# Substitutions in a minibinder against HypC

The target is the hydrogenase maturation factor HypC from Escherichia coli.

Target sequence: CIGVPGQIRTIDGNQAKVDVCGIQRDVDLTLVGSCDENGQPRVGQWVLVHVGFAMSVINEAEARDTLDALQNMFDVEPDVGALLYGEEK

Starting binder sequence: SRRERDRLLRRIFETEIRAIERFVRKLEKDPSSPEARELLEALEDVKADFLELASRYGTPELVRLIRESYDALIARLQ

A model of the two together, with the target as the first chain:
Amino acid sequence: CIGVPGQIRTIDGNQAKVDVCGIQRDVDLTLVGSCDENGQPRVGQWVLVHVGFAMSVINEAEARDTLDALQNMFDVEPDVGALLYGEEK
Amino acid sequence: SRRERDRLLRRIFETEIRAIERFVRKLEKDPSSPEARELLEALEDVKADFLELASRYGTPELVRLIRESYDALIARLQ
Repeated sequence: CIGVPGQIRTIDGNQAKVDVCGIQRDVDLTLVGSCDENGQPRVGQWVLVHVGFAMSVINEAEARDTLDALQNMFDVEPDVGALLYGEEK
Repeated sequence: SRRERDRLLRRIFETEIRAIERFVRKLEKDPSSPEARELLEALEDVKADFLELASRYGTPELVRLIRESYDALIARLQ
């Protein structure tokens, strides 16, 4: 799958519960860290999720734009779901 | 249409590449770090998946852009 935007709901150490399109996922934050540059916990922030791991941080506008494009792509070509989201249900 | 699918894929790709580049910039200073190695591995996987999407639903121009952009990021982490 590609990177899919998700919003961090809770953090426990380097692990997070991330909301990806309405489904909570367990996501590893080791790469991006659980706190930002200002020392603030990343709860509420958006990340690109790839195979259970956050590969980058994105802002809300970027997340919203990407999710819109993903939804439109799925609407036009539903068979892309496996490549976009993996085998998510 | 293929042009519509290409435009949608381009929107997704461009946002993701910009976001990932910000972390590449941070990590390229120490490419041997475990974090840089993890990001490198993820980039190779995501590149392959975007190339497959663009090959199936996009245009040759998008395929080339994706390959070039991800290869540039990958090179910075080596």

All structures and binding outcomes here are computed predictions, not measurements.

## R11T, I20N and V46R

The variant combining R11T, I20N and V46R scores far below the starting design, which remains the incumbent. In binder helix 1, R11 forms salt bridges with target D65 and D68, and I20 rests on target M55. In helix 2, V46 meets target H50 and M55. The variant cannot be placed reliably, so lost charge pairing and lost nonpolar contact are only plausible causes.

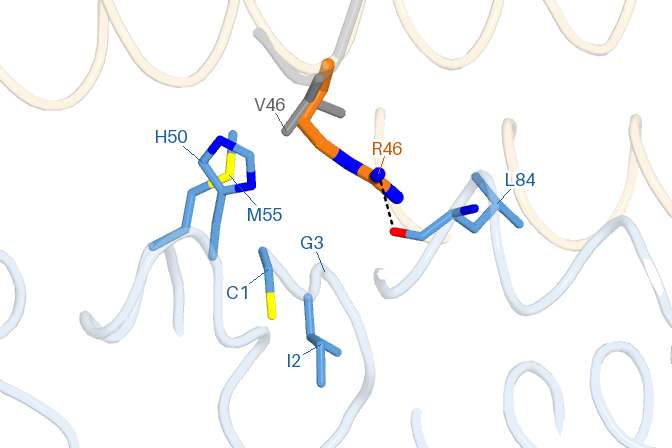
V46R, with the old side chain in gray, the new in orange, and target residues including I2, H50 and M55 in blue. The close-ups each come from a single predicted structure, whose polar contacts are dashed; the discussion ignores those that don't recur across predictions.

## R5I, A42Y and D45A

Together, R5I, A42Y and D45A are predicted to destabilize the complex greatly. Binder I5 lacks the arginine's salt bridge to target E77, and A45 gives up a marginal contact with target H50. In helix 2, A42 touches target F53, whereas Y42 reaches target G3, H50 and M55. Binder E16 loses G3, suggesting that the ring intrudes on its site, though no substitution is tested alone.

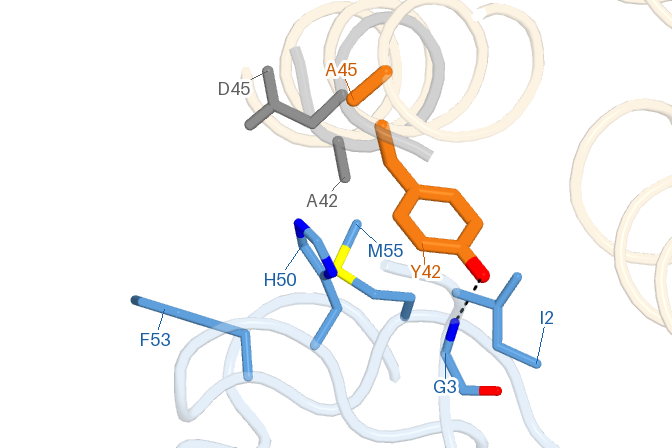
A42Y and D45A, shown with target G3, H50, F53 and M55.

## A19D, R22I and E38D

Predicted affinity falls steeply with A19D, R22I and E38D. Binder A19 lies close to target L48 and S56 to I58, where a carboxylate may fit poorly. Binder R22 bonds to target E62 and the V57 backbone, which an isoleucine side chain cannot do, and binder E38 lies against target F53. The variant's placement is too uncertain to show new contacts.

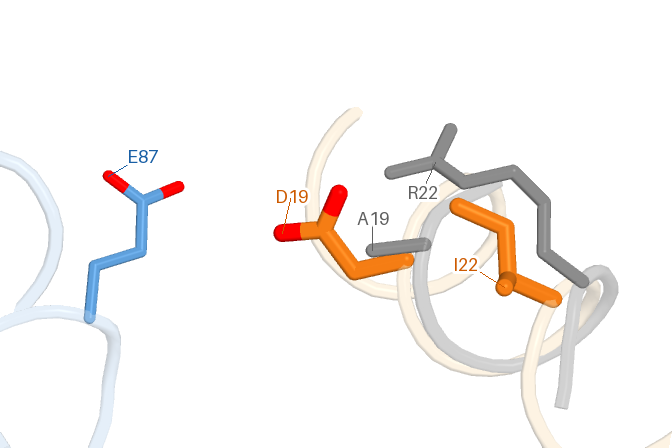
A19D and R22I with target E87, the old binder superimposed on the new pose.

## V46I

V46I is predicted to destabilize the complex, though with some doubt, and is not kept. The longer side chain retains target H50 and M55 and adds I2, while binder L39 loses target M55 and binder R56 loses target L83. Extra bulk here may disturb packing along helix 2.

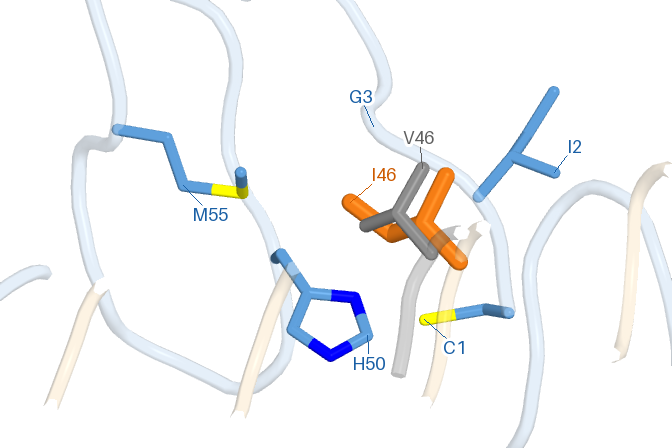
V46I beside target I2, H50 and M55.

## L39Y

L39Y scores about level with the incumbent, which stands. The leucine, in helix 2, contacts target L31 and M55; the tyrosine leaves L31 and adds a hydrogen bond to the M55 backbone. Binder I20 and F23 lose contacts along the same target strand, perhaps offsetting that bond.

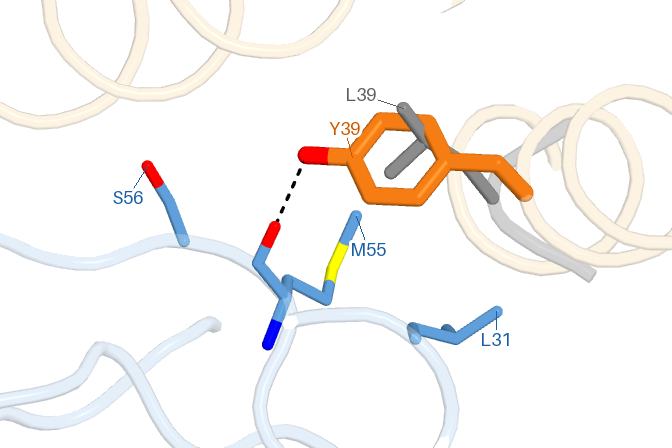
L39Y with target L31, M55 and S56.

## I12E, I20L and L39Y

With I12E, I20L and L39Y, predicted affinity falls sharply. No dependable arrangement of the complex emerges. Binder I12 normally sits against A69 and L70 of a target helix, a nonpolar surface ill suited to glutamate. Since L39Y alone is neutral, I12E is a reasonable suspect, but I20L beside target M55 may contribute.

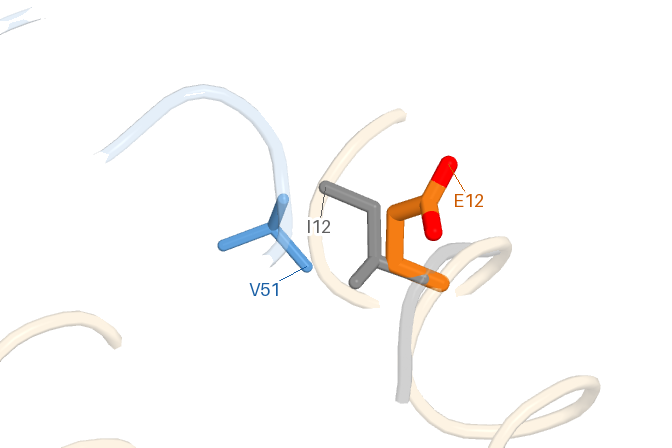
I12E with target V51, the old binder superimposed on the new pose.

## L9I and A42L

The pair L9I and A42L scores slightly above the starting design and becomes the incumbent. Binder position 9, in helix 1, touches target M73 with either side chain. Binder L42 keeps the alanine's contact with target F53 and extends to M55. Fuller coverage of this hydrophobic patch may explain the gain, although the two substitutions are not separated.

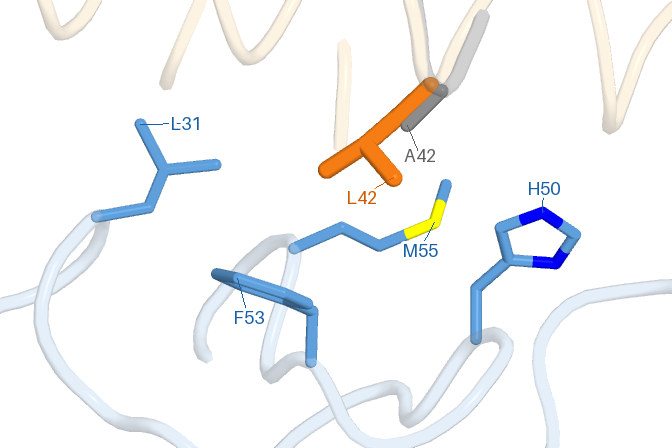
A42L among target L31, H50, F53 and M55.

## Y57Q

Y57Q is predicted to destabilize the complex severely. Near the end of binder helix 2, the tyrosine lies across target M73, E77 and V80. Glutamine offers only a hydrogen bond to E77, and binder R5 loses its salt bridge to that residue. In this background, a polar contact seems a poor exchange for the ring's packing.

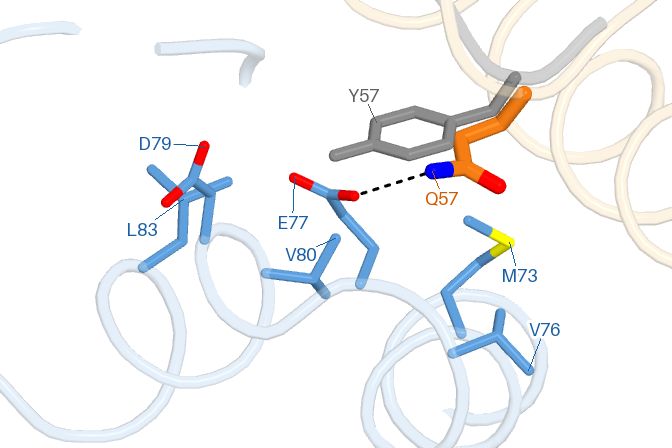
Y57Q with target M73, E77 and V80.

## E16N and L39Y

Combining E16N and L39Y leaves predicted affinity essentially unchanged, and the incumbent stays. In helix 1, N16 reproduces the glutamate's hydrogen bond to the target G3 backbone and its contact with target L48, so the charge appears dispensable. Binder Y39 again bonds to the target M55 backbone, while binder I20 and F23 again lose contacts.

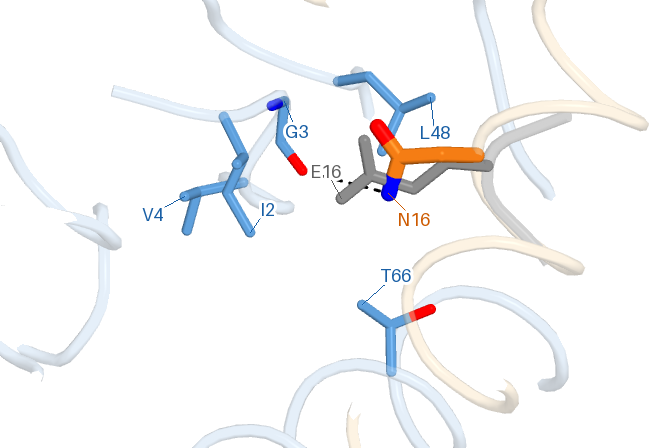
E16N near target G3, L48 and T66.

## D49G

Predicted affinity rises with D49G, which is carried forward. The aspartate, in helix 2, hydrogen bonds to the backbone of target C1 and touches C1 and I2; glycine only grazes them. Binder V46 now reaches target I2. Removing the carboxylate may spare the cost of stripping water from a charge, or let the target's N-terminus settle closer.

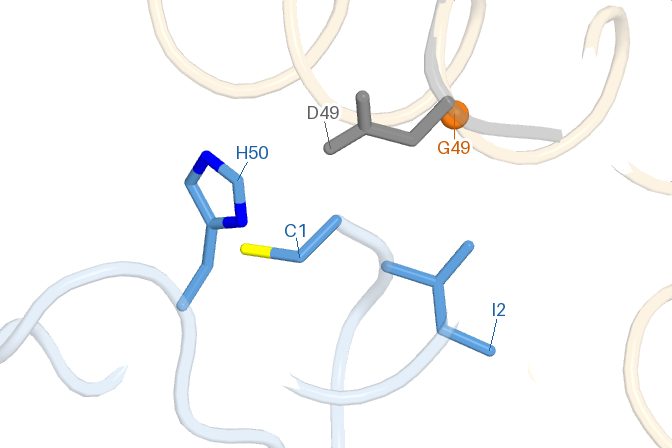
D49G beside target C1, I2 and H50.

## E16N, F23S and L39Y

The set E16N, F23S and L39Y is predicted to stabilize the complex slightly, giving a new incumbent. Binder N16 retains target G3 and L48. In helix 1, F23 covers target L31, V32, M55 and S56. After the change, binder S23 and Y39 each hydrogen bond to target S56 and the M55 backbone.

Serine may make room for tyrosine at this strand. E16N with L39Y is neutral before D49G enters, but that difference in background prevents crediting F23S alone.

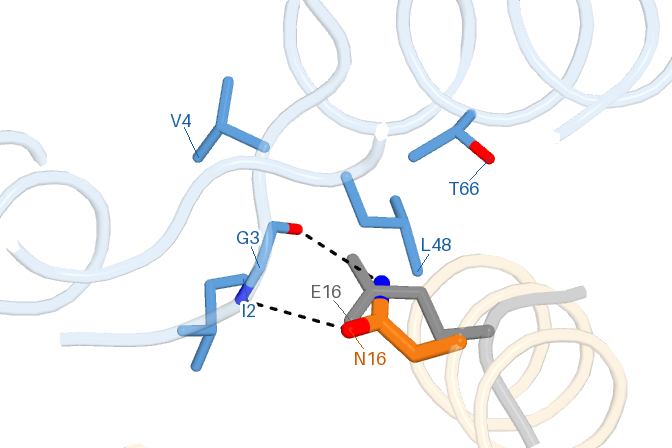
E16N with target I2, G3 and L48.

## E4R and G49S

E4R with G49S scores about the same as the incumbent, and neither is kept. Binder E4, early in helix 1, only skims target V76, whereas R4 hydrogen bonds to target N72. Binder S49 restores the bond to the target C1 backbone without a charge. A small neutral residue seems acceptable there, but the added bonds bring no net predicted gain.

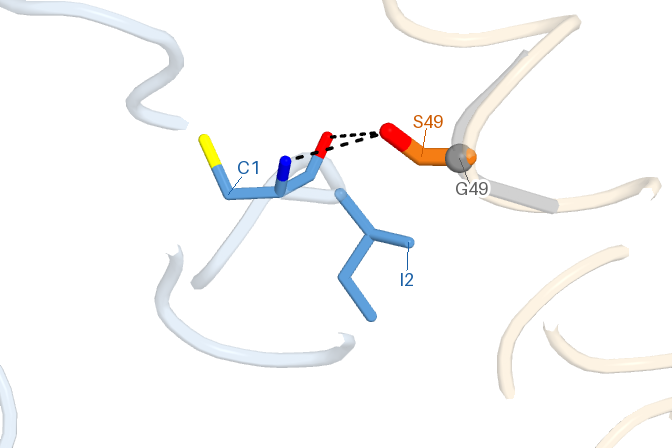
G49S next to target C1 and I2.

## R5V

R5V has little effect on predicted affinity, so the arginine stays. Valine preserves the contact with target M73 but cannot pair with target E77. That salt bridge appears expendable here, as is common for charge pairs competing with water.

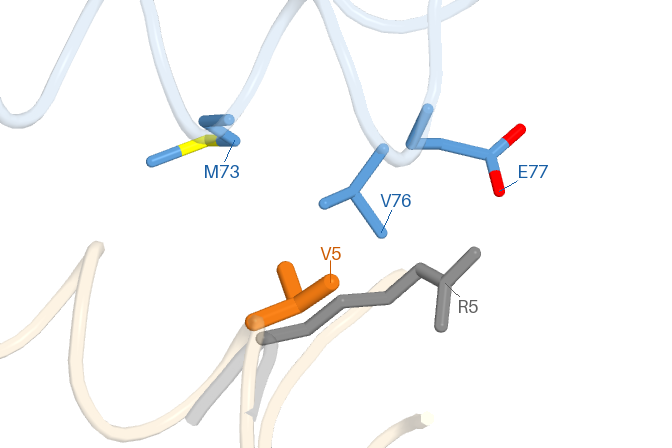
R5V with target M73, V76 and E77.

## E38K

The charge reversal E38K scores on a par with the incumbent and is not adopted. Both side chains lie against target F53, and lysine also reaches target L31. This helix 2 position probably contributes through its aliphatic stem, whatever the charge at the tip.

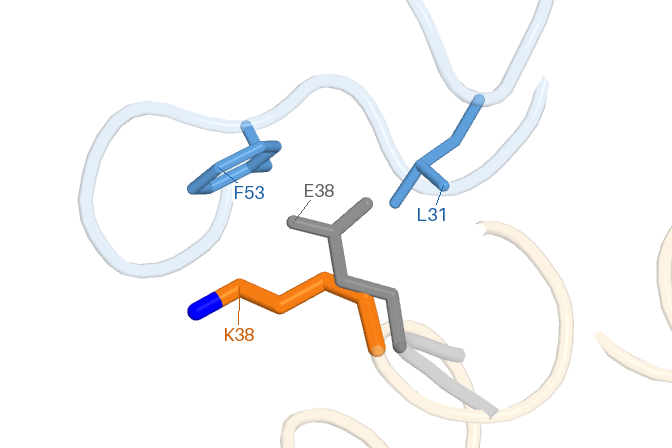
E38K alongside target L31 and F53.

## Y39K

Predicted affinity falls with Y39K. Lysine still hydrogen bonds to target S56 and the M55 backbone, but the ring's packing against M55 disappears, as does the bond from binder S23 to that backbone. Because leucine and tyrosine are interchangeable in the starting design, the likely requirement is nonpolar bulk, which hydrogen bonding alone does not replace.

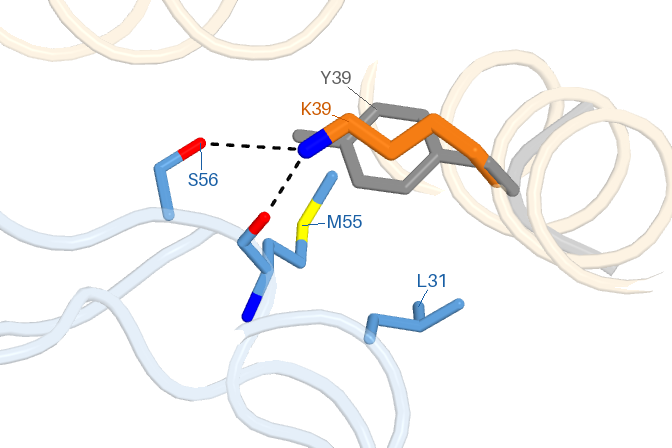
Y39K with target L31, M55 and S56.

## I12W

The I12W variant scores below the incumbent. Tryptophan keeps target L70, leaves A69, and reaches I2, L84 and the G3 backbone. Meanwhile, neighbouring binder R11 loses its salt bridge to target D68 and its bond to the target D65 backbone. The large ring seems to gain its contacts at the expense of the fit between the helices.

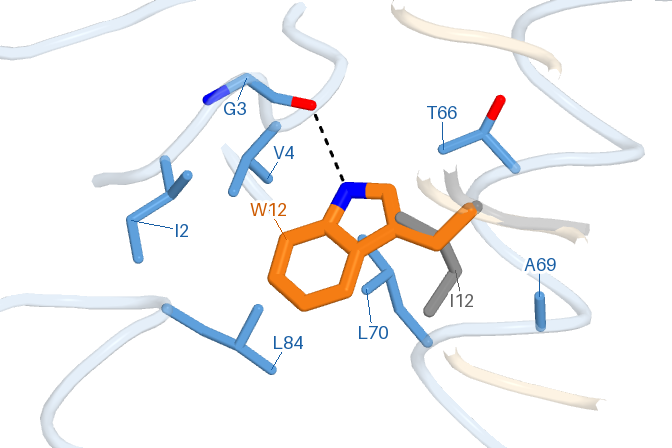
I12W among target I2, G3, A69, L70 and L84.

## I20A

I20A is predicted to stabilize the complex and joins the incumbent. Isoleucine leans on target M55, whereas alanine only brushes target S56. Further along helix 1, binder I12 gains target T66, and binder T15 gains target L48 and a hydrogen bond to T66. With binder Y39, L42 and V46 already covering M55, the smaller residue may let the helix seat better.

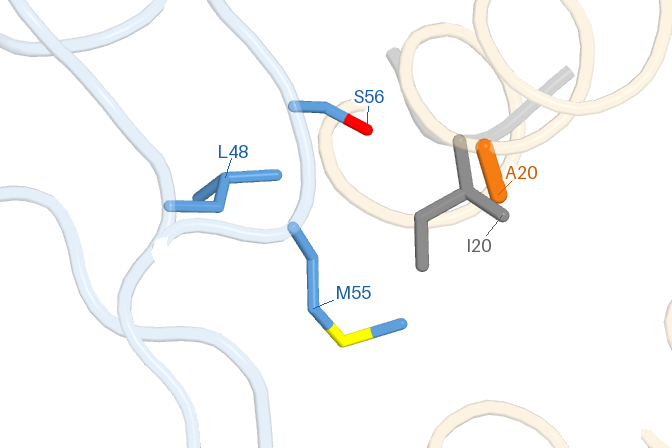
I20A near target L48, M55 and S56.

## Y57Q in the I20A background

Applied to this incumbent, Y57Q leaves predicted affinity about where it is and is not retained. Glutamine now stays against target M73 and V80, though it gives up E77 and L83. Binder R5 loses its salt bridge in both Y57Q variants, so the preserved packing is the likelier reason that the earlier large penalty does not recur.

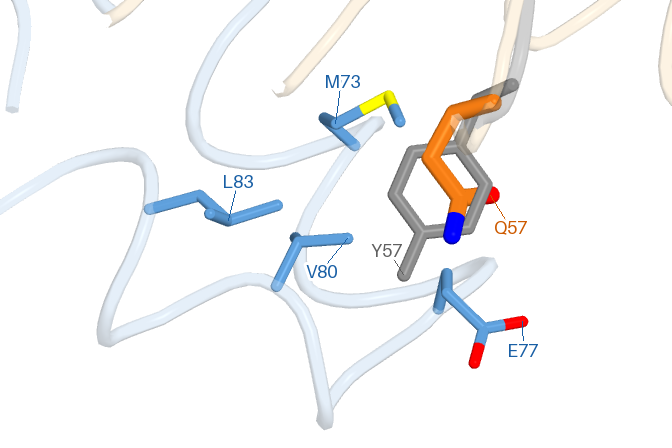
Y57Q with target M73, E77, V80 and L83.

## T15V

T15V scores roughly even with the incumbent, which stands. Binder T15 touches target L48, I58 and T66 and hydrogen bonds to T66; the similarly sized valine contacts target E62 instead. The contacts do not explain why these losses cost so little.

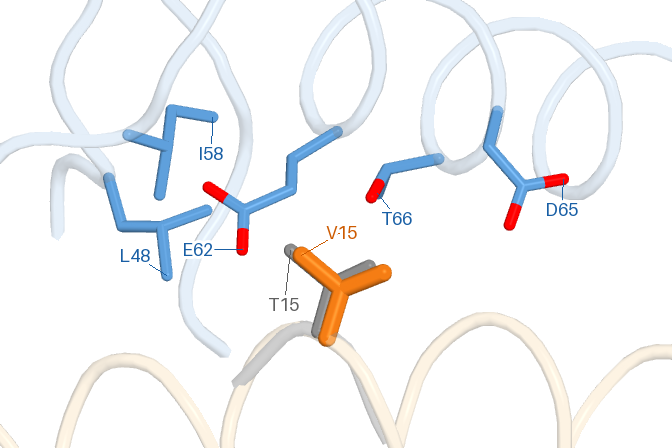
T15V with target L48, I58, E62 and T66.

## The final design

The best design carries L9I, E16N, I20A, F23S, L39Y, A42L and D49G. It scores far above the start, and its interface is modelled with confidence.

Final binder sequence: SRRERDRLIRRIFETNIRAAERSVRKLEKDPSSPEAREYLELLEDVKAGFLELASRYGTPELVRLIRESYDALIARLQ

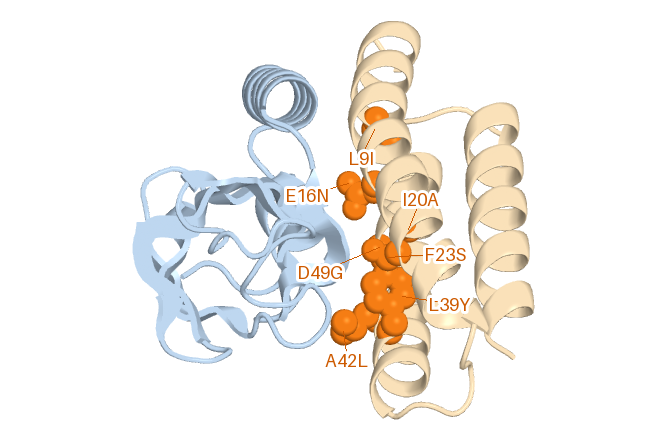
The final complex, with the target pale blue, the binder pale orange, and side chains that differ from the start as orange spheres.

## What HypC wants from a binder

The predictions favor nonpolar cover for target H50, F53 and M55, supplied by binder Y39, L42 and V46. Beside this patch they favor small residues on helix 1: alanine at 19 and 20, and a serine at 23 that joins Y39 in bonding to the target strand. At the target's N-terminus, they favor a small neutral residue at binder position 49 and accept either asparagine or glutamate at 16 to bond with target G3.

Along the target's helical region, the favored design places binder I12 against target A69 and L70, with binder R11 and R22 pairing with the acidic target residues D65, D68 and E62. Those arginines are replaced only in combinations, so their individual worth is uncertain. Binder position 57 appears to need contact with target M73 and V80, which tyrosine provides more consistently than glutamine. Binder positions 5, 15 and 38 tolerate the single substitutions tried.

In the binder, the predictions disfavor tryptophan at 12, lysine at 39, aspartate at 49, isoleucine at 20 in the final setting, and probably isoleucine at 46. Combinations that put a charge at 12, 19 or 46, or tyrosine at 42, score far lower. Overall they favor side chains sized to their sites, even when that means giving up a contact.